# Shaping a minibinder against Cas5/CasD

The target is the type I-E CRISPR-associated protein Cas5/CasD from Pyramidobacter: MKLLFLRLEGVMQSWGEHSKWDERDSALMPTKSGVVGLLACALGYPRGDMRINELSHKLNMAARADRAGNIMIDFHTVQGMPMLNSEGKKRSGNTITSHRQYLQDASFLVVLSGAEDILENCAAALESPVCPPFLGRKSCPPSLPMIADLNDRYASVEEALEQYPRADRSHGRLMTQREDPAGMAVRMDCLVSSAERRFARRNIIIGNVNPPEVNNS

Our starting minibinder has 94 residues: MRLKRKSDNSPEEDRRLAKLVAEKMGIKLPHPLEYNQSFTGDIVTKDGRRVRGRLINSPRVGVVFQVLPIDDDAVILVVGIATEEDVERLVALV

The two are predicted to dock like this:
Amino acid sequence: MKLLFLRLEGVMQSWGEHSKWDERDSALMPTKSGVVGLLACALGYPRGDMRINELSHKLNMAARADRAGNIMIDFHTVQGMPMLNSEGKKRSGNTITSHRQYLQDASFLVVLSGAEDILENCAAALESPVCPPFLGRKSCPPSLPMIADLNDRYASVEEALEQYPRADRSHGRLMTQREDPAGMAVRMDCLVSSAERRFARRNIIIGNVNPPEVNNS
Amino acid sequence: MRLKRKSDNSPEEDRRLAKLVAEKMGIKLPHPLEYNQSFTGDIVTKDGRRVRGRLINSPRVGVVFQVLPIDDDAVILVVGIATEEDVERLVALV
């Protein structure tokens, strides 16, 4: 079957999953809304475009953590205006420090399935993007081209996760998340309405695989 | 901009290089910058513009410096720092 393979690799990534209270934390795997968002960026879909929601419904997403990375703490500071004391002299300015979490040095394989014309359009957009796509946040540029492959070498998404070569010479099993209606785990990362920023449940199967190393022949 | 893979720097050397970058960029680090940490703050370019600088210490790629606009999160410059020569190159770019 035709599958689109993305390589999501960078020094920093940030995948917000819940649109509620914890905007500073990152999920440990790419979100579907984040991946659809970077495709929309490449396609030139503006915020609130109904085509973003349609794209989300027409794609199925799986992810493999070829390198899970590490939680990185960003010590984010903003220099405030200096306060004046009772003598009208400058005091120490207010330095506001916050801690933001990112995934450092992660590398994910994302496997997208859907209609072939949709996959081909997404691949073409990633080759010549209208806007530079990013890894969850604009401050997280990719370190590699995001398109890894577009091919029909695999009979299923599951086979692709098991057989697509791993990103590096790591050993051991790689965690996977595969969108499936029968999945017992849930992520709240399926875009329903861009205008309202509402997200729906996405059923996933959590697994692991031991794919081959890169073939250098 | 492509980042070079870190080759052989020790954690101590990466901390030293991060400190040197901070000094050259006018960033006051509240503590030594360890692996899996970064610091983001305001800096002034050589032509007097205020921008945001992000100093990253990575166990995989070493020290990385990024420049962002004050009012936009989009990274506009990325420089990998493996040697003091790279620090000099960063100073010339910013």

At the site, the binder's first strand, from Asn36 to Thr40, pairs backbone to backbone with target Ile73, Phe75 and Thr77. Its second strand lies against target Val11 and Met12. One binder loop approaches target Arg67 and Asp105, while another meets target Lys138, Ser139 and Pro141.

All structures here are computed, and effects on binding are judged from those models, not measured. Each round alters the incumbent, the best design so far.

## The central strands and nearby loops

What happens with Ile56Trp, in the binder's second strand? Predicted affinity is lower, so the starting design stays. Isoleucine fits against the nonpolar target residues Val11 and Met12. The much larger indole may not fit there, though the new complex is too uncertain to show it.

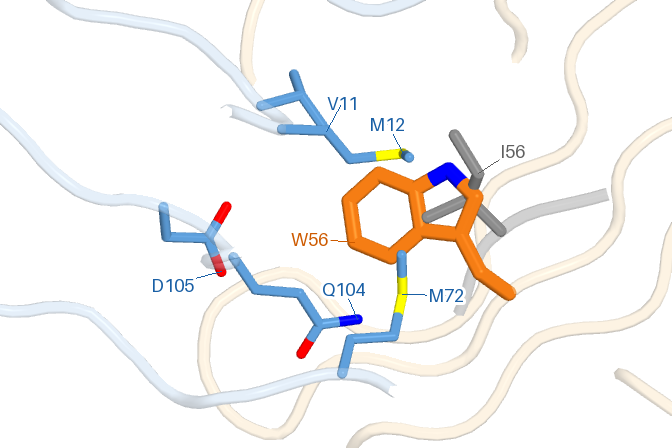
Ile56Trp, with the old side chain gray, the new one orange, and target Val11, Met12, Met72, Gln104 and Asp105 blue. Throughout, dashed lines are the polar contacts of just the one model drawn; the text follows the consensus of the predictions, so the two can differ.

Does removing a loop charge with Asp72Asn matter? The substitution is predicted to be neutral and is not kept. Aspartate forms a salt bridge with target Lys138, which asparagine only grazes, and binder Arg52 loses its hydrogen bond to target His76. These interactions appear to contribute little overall.

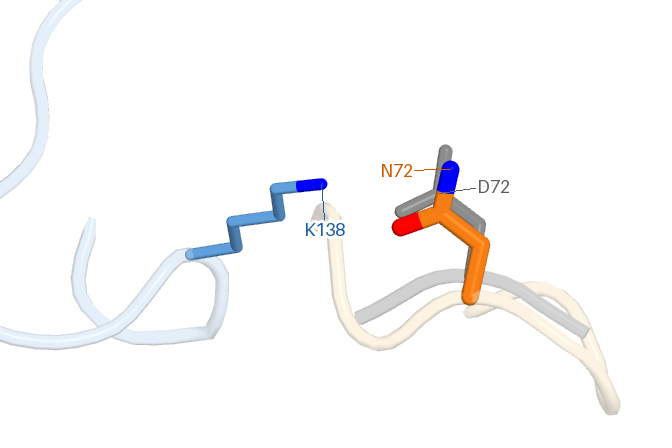
Asp72Asn beside target Lys138.

What about Ser38Ala, in the first strand? It is predicted to be beneficial and becomes the incumbent. Alanine keeps the backbone pairing and the packing against target Met72 and Asp74, but gives up serine's hydrogen bond to Asp74. That target aspartate now forms a salt bridge with binder Arg54, so removing the hydroxyl may free it for a charged partner.

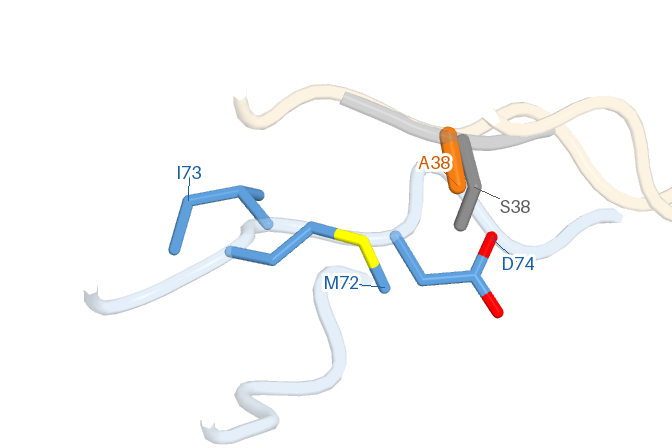
Ser38Ala with target Met72, Ile73 and Asp74.

Near the binder's N-terminus, does Arg2Lys make a difference? It is predicted to be tolerated, with no gain, and the incumbent stands. Arginine only brushes target Ser143 and Leu144, and lysine keeps the charge without finding a lasting partner.

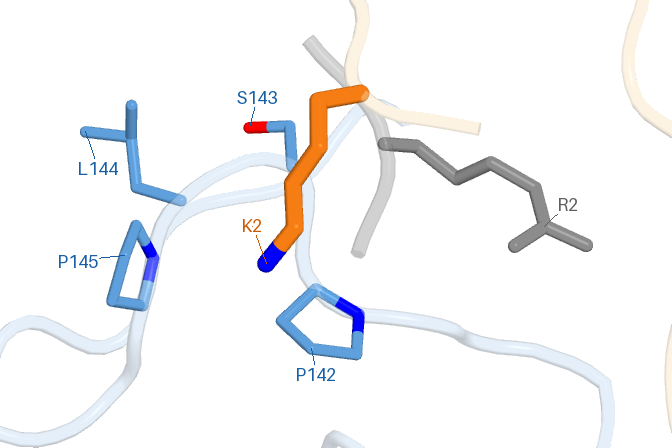
Arg2Lys near target Pro142, Ser143, Leu144 and Pro145.

How does the first strand take Asn36Leu? This design is predicted to bind more tightly, and we carry it forward. Leucine preserves the contact with target Asn70 and the backbone pairing with target Ile73, and packs against target Gln104 where there was a backbone hydrogen bond. Binder Leu68 also settles against target Ser139. A nonpolar side chain plausibly covers the patch beside the strand better than an amide does.

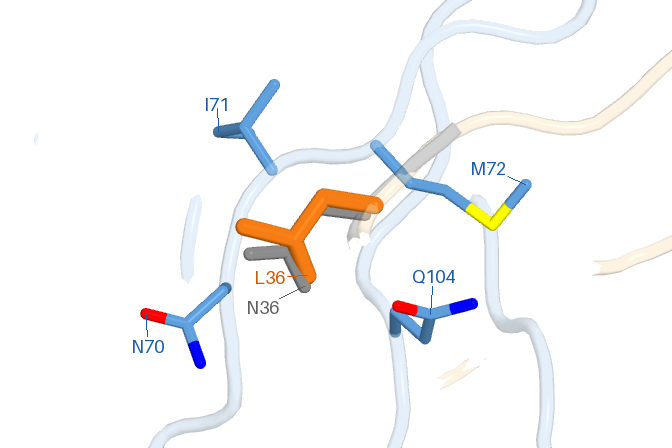
Asn36Leu among target Asn70, Ile71, Met72 and Gln104.

## The N-terminus, strand edge and second helix

Suppose we shorten the binder's second residue with Arg2Ser? Predicted affinity is far lower, and the incumbent stays. Besides the loss of arginine's faint contacts, binder Leu36 parts from target Asn70, Ile73 and Gln104, while binder Asp73 gains a salt bridge to target Arg100. The loosened strand may explain the cost, but the contacts do not reveal why it loosens.

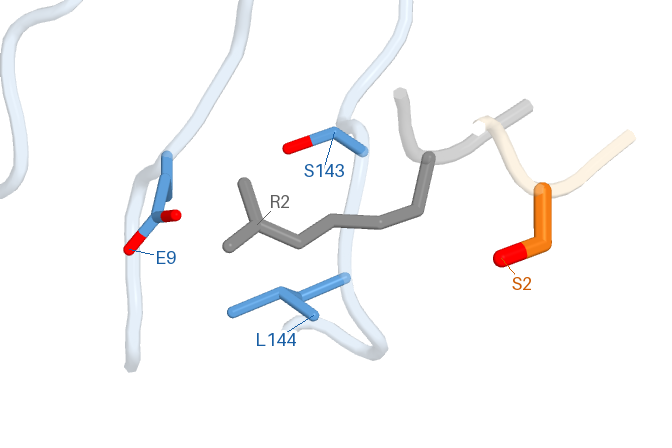
Arg2Ser with target Glu9, Ser143 and Leu144.

What comes of Arg2His + Leu3Ile + Ala38Met + Ser58His, spanning the N-terminus, first strand and a loop? The combination is predicted to be severely damaging and is dropped. No reliable complex emerges. In the incumbent, Arg2 and Leu3 hardly reach the target, Ala38 sits against target Met72 and Asp74, and Ser58 touches target Gln104 and hydrogen-bonds to target Asp105. Crowding by methionine or by histidine at 58 is plausible, but no single substitution can be blamed.

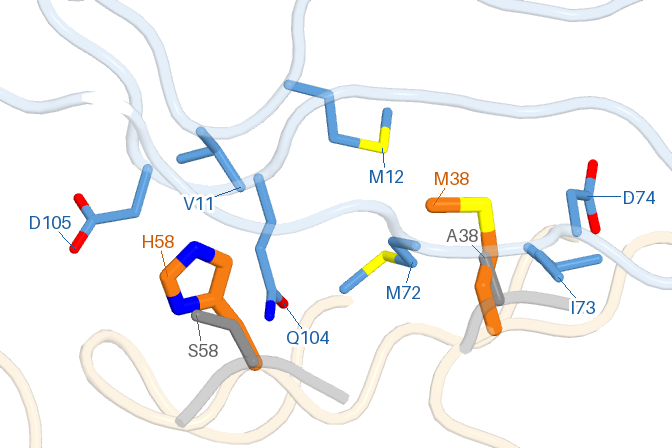
Ala38Met + Ser58His amid target residues including Met72, Asp74, Gln104 and Asp105.

And Glu84Ala, in the binder's second helix? It gives a far poorer predicted binder, which we set aside. Glutamate has no persistent contact with the target, and the alanine variant cannot be placed with confidence. The contacts leave this result unexplained.

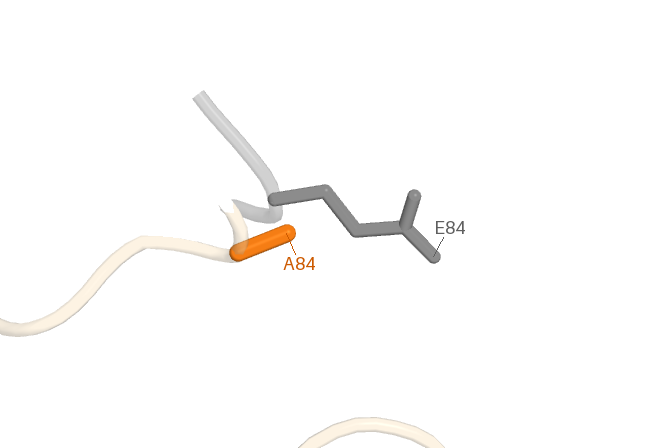
Glu84Ala, with no target residue close enough to draw.

## The flanking loops and third strand

What does the loop substitution Asp73Ser do? It is predicted to be strongly deleterious, so aspartate stays. Binder Asp73 makes a main-chain hydrogen bond with target Ser139, whereas serine merely skims target Lys138. Binder Leu36 also loses its packing against target Gln104. Since the lost hydrogen bond belongs to the backbone, aspartate may act by holding the loop in shape.

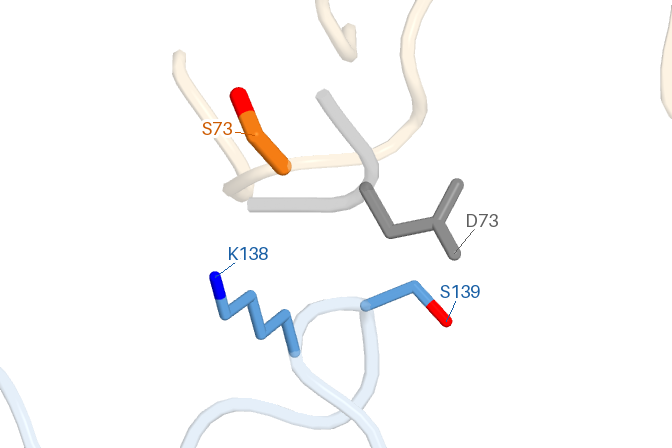
Asp73Ser beside target Lys138 and Ser139.

Further along that loop, how does Val75Met fare? The design is predicted to bind more weakly and is not kept. Valine rests against target Ser139 and Pro141, but methionine retains only the proline. Although binder Arg52 gains packing against target His76, a compact, branched side chain seems to suit this spot better than a long, flexible one.

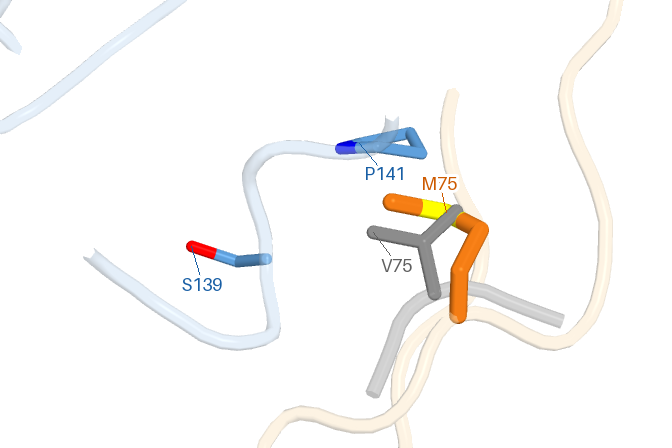
Val75Met with target Ser139 and Pro141.

What if Leu68Asp puts a charge in the third strand? Predicted affinity is lower, and leucine remains. Aspartate loses leucine's contact with target Ser139, and binder Arg54 and Asp73 lose their hydrogen bonds to that serine's backbone. Binder Gln66 picks up contacts with target Ser139 and Pro141, apparently without making up the difference. Leucine may support the surrounding polar network.

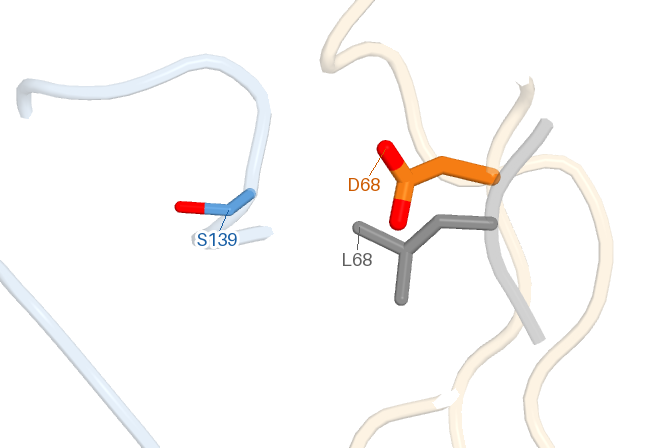
Leu68Asp with target Ser139.

In the loop after the second strand, what would you expect of Arg60Thr? It is predicted to be highly damaging, and the incumbent holds. Arginine lies against target Arg67 and Asp105, despite sharing the former's charge. Threonine removes that repulsion and hydrogen-bonds to target Asp105, but no longer reaches target Arg67, and binder Leu68 slips off target Ser139. The long side chain's packing may be worth more than the repulsion costs.

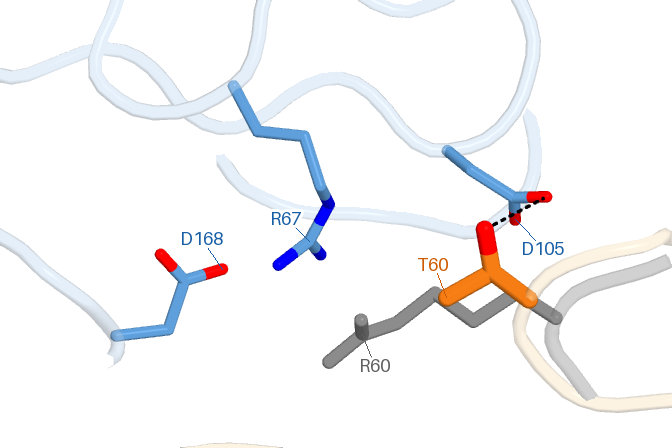
Arg60Thr near target Arg67, Asp105 and Asp168.

## The paired strand and the loops that precede it

What follows when Gln37Gly removes a side chain from the first strand? Predicted affinity is much lower, so we keep glutamine. It leans on the ring of target Phe75, while glycine makes only glancing contact with target Met72, Ile73 and Gln104. Lost packing and a more flexible strand probably outweigh a new salt bridge between binder Arg60 and target Asp168.

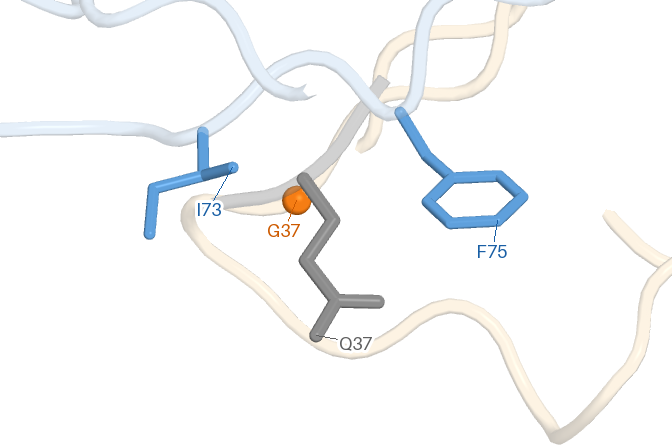
Gln37Gly beside target Ile73 and Phe75.

Does Met1Gln, at the tip of the chain, register? It is predicted to be deleterious and is discarded. Methionine lightly touches target Pro141, Pro142 and Ser143, whereas glutamine holds no contact, and binder Leu36 stops packing against target Gln104. How the tip influences that strand is unclear.

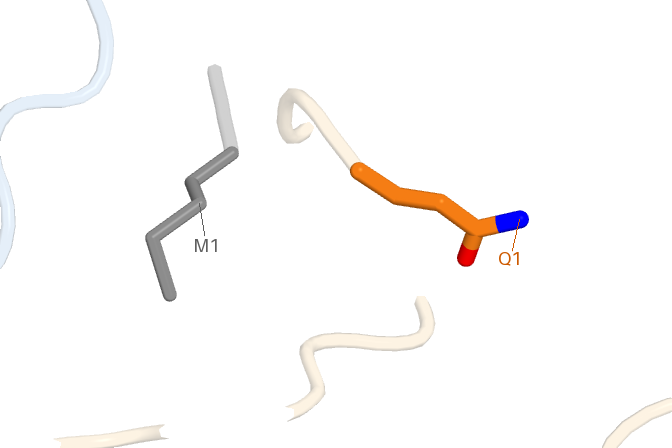
Met1Gln, with the old binder overlaid on the new pose and no target residue near enough to draw.

How do the loop substitutions Arg2Ser + Leu3Val + Pro30Asp + His31Arg behave together? They are predicted to be advantageous, and all enter the incumbent. Binder positions 2 and 3 give up marginal contacts around target Ser143, position 30 still has no steady partner, and position 31 leaves target Phe75. These contacts do not explain the gain, and no one substitution earns the credit. Notice that Arg2Ser alone is predicted to be very damaging, so its neighbours seem to matter.

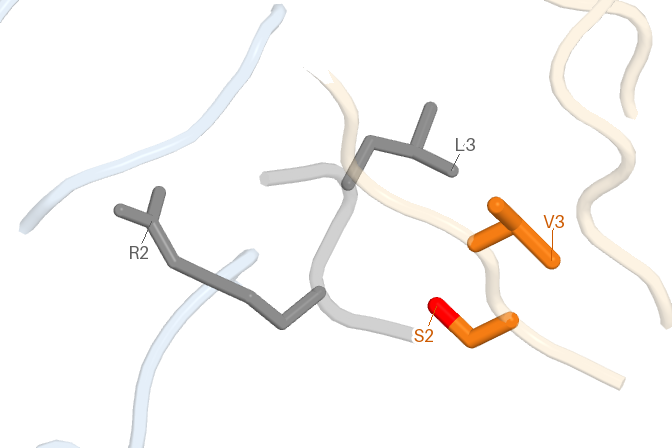
Arg2Ser + Leu3Val, with the old binder overlaid on the new pose and no target residue within drawing range.

What of Leu29Thr + Gln37Met + Val44Ala + Leu68Ile, across a loop and the first and third strands? This is a much poorer predicted binder, and it is not adopted. Its position on the target is uncertain. In the incumbent, Gln37 meets target Phe75 and Leu68 meets target Ser139, while Leu29 and Val44 make no stable target contact. The cause could lie in the interface or in the binder's own fold.

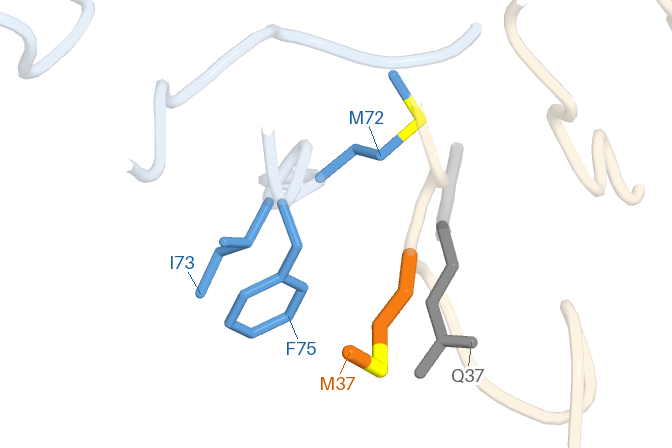
Gln37Met with target Met72, Ile73 and Phe75.

How does the first strand respond to an aromatic ring, with Gln37Tyr? The design is predicted to bind far more weakly, leaving the incumbent in place. Tyrosine keeps glutamine's contact with target Phe75 and adds target Ile73, and binder Arg31 and Ala38 also gain packing. Next door, however, binder Leu36 loses its hold on target Met72 and Gln104. The ring may win its contacts by displacing a more valuable neighbour.

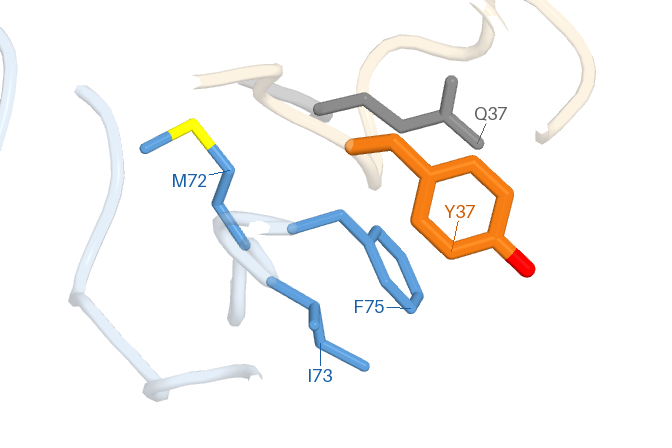
Gln37Tyr with target Met72, Ile73 and Phe75.

## The whole interface

The best design carries Arg2Ser + Leu3Val + Pro30Asp + His31Arg + Asn36Leu + Ser38Ala. It is a far better predicted binder than the start, and its interface is modelled with confidence.

Its sequence is: MSVKRKSDNSPEEDRRLAKLVAEKMGIKLDRPLEYLQAFTGDIVTKDGRRVRGRLINSPRVGVVFQVLPIDDDAVILVVGIATEEDVERLVALV

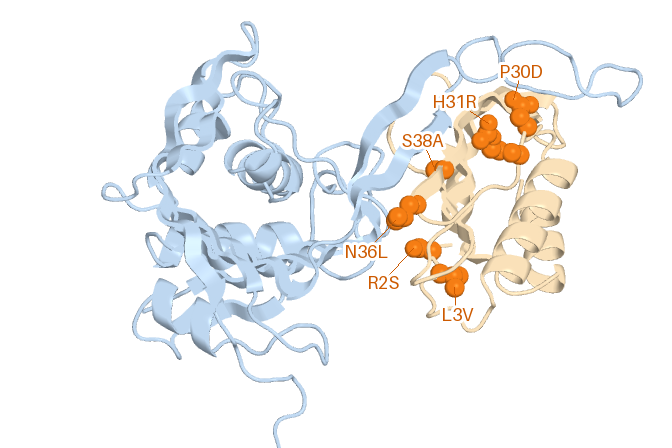
The final complex, with the target pale blue, the binder pale orange and side chains that differ from the start as orange spheres.

So what does this target want? The predictions favor a binder strand paired with target Ile73, Phe75 and Thr77. Along it, they favor nonpolar Leu36 against target Asn70, Met72 and Gln104, medium-sized Gln37 against target Phe75, and small Ala38, which may leave target Asp74 available to binder Arg54.

Around that strand, they favor aliphatic side chains of moderate size: binder Ile56 on target Val11 and Met12, and binder Leu68 and Val75 around target Ser139. In the binder's loops, they favor keeping Asp73, whose backbone bonds to that serine, and the long Arg60 against target Arg67 and Asp105. The charge of binder Asp72 appears dispensable.

The predictions argue against glycine or tyrosine at binder position 37, tryptophan at 56, threonine at 60, aspartate at 68, serine at 73 and methionine at 75. They also counsel care with the binder's N-terminus and Glu84, where substitutions can shift predicted affinity sharply despite little or no contact with the target.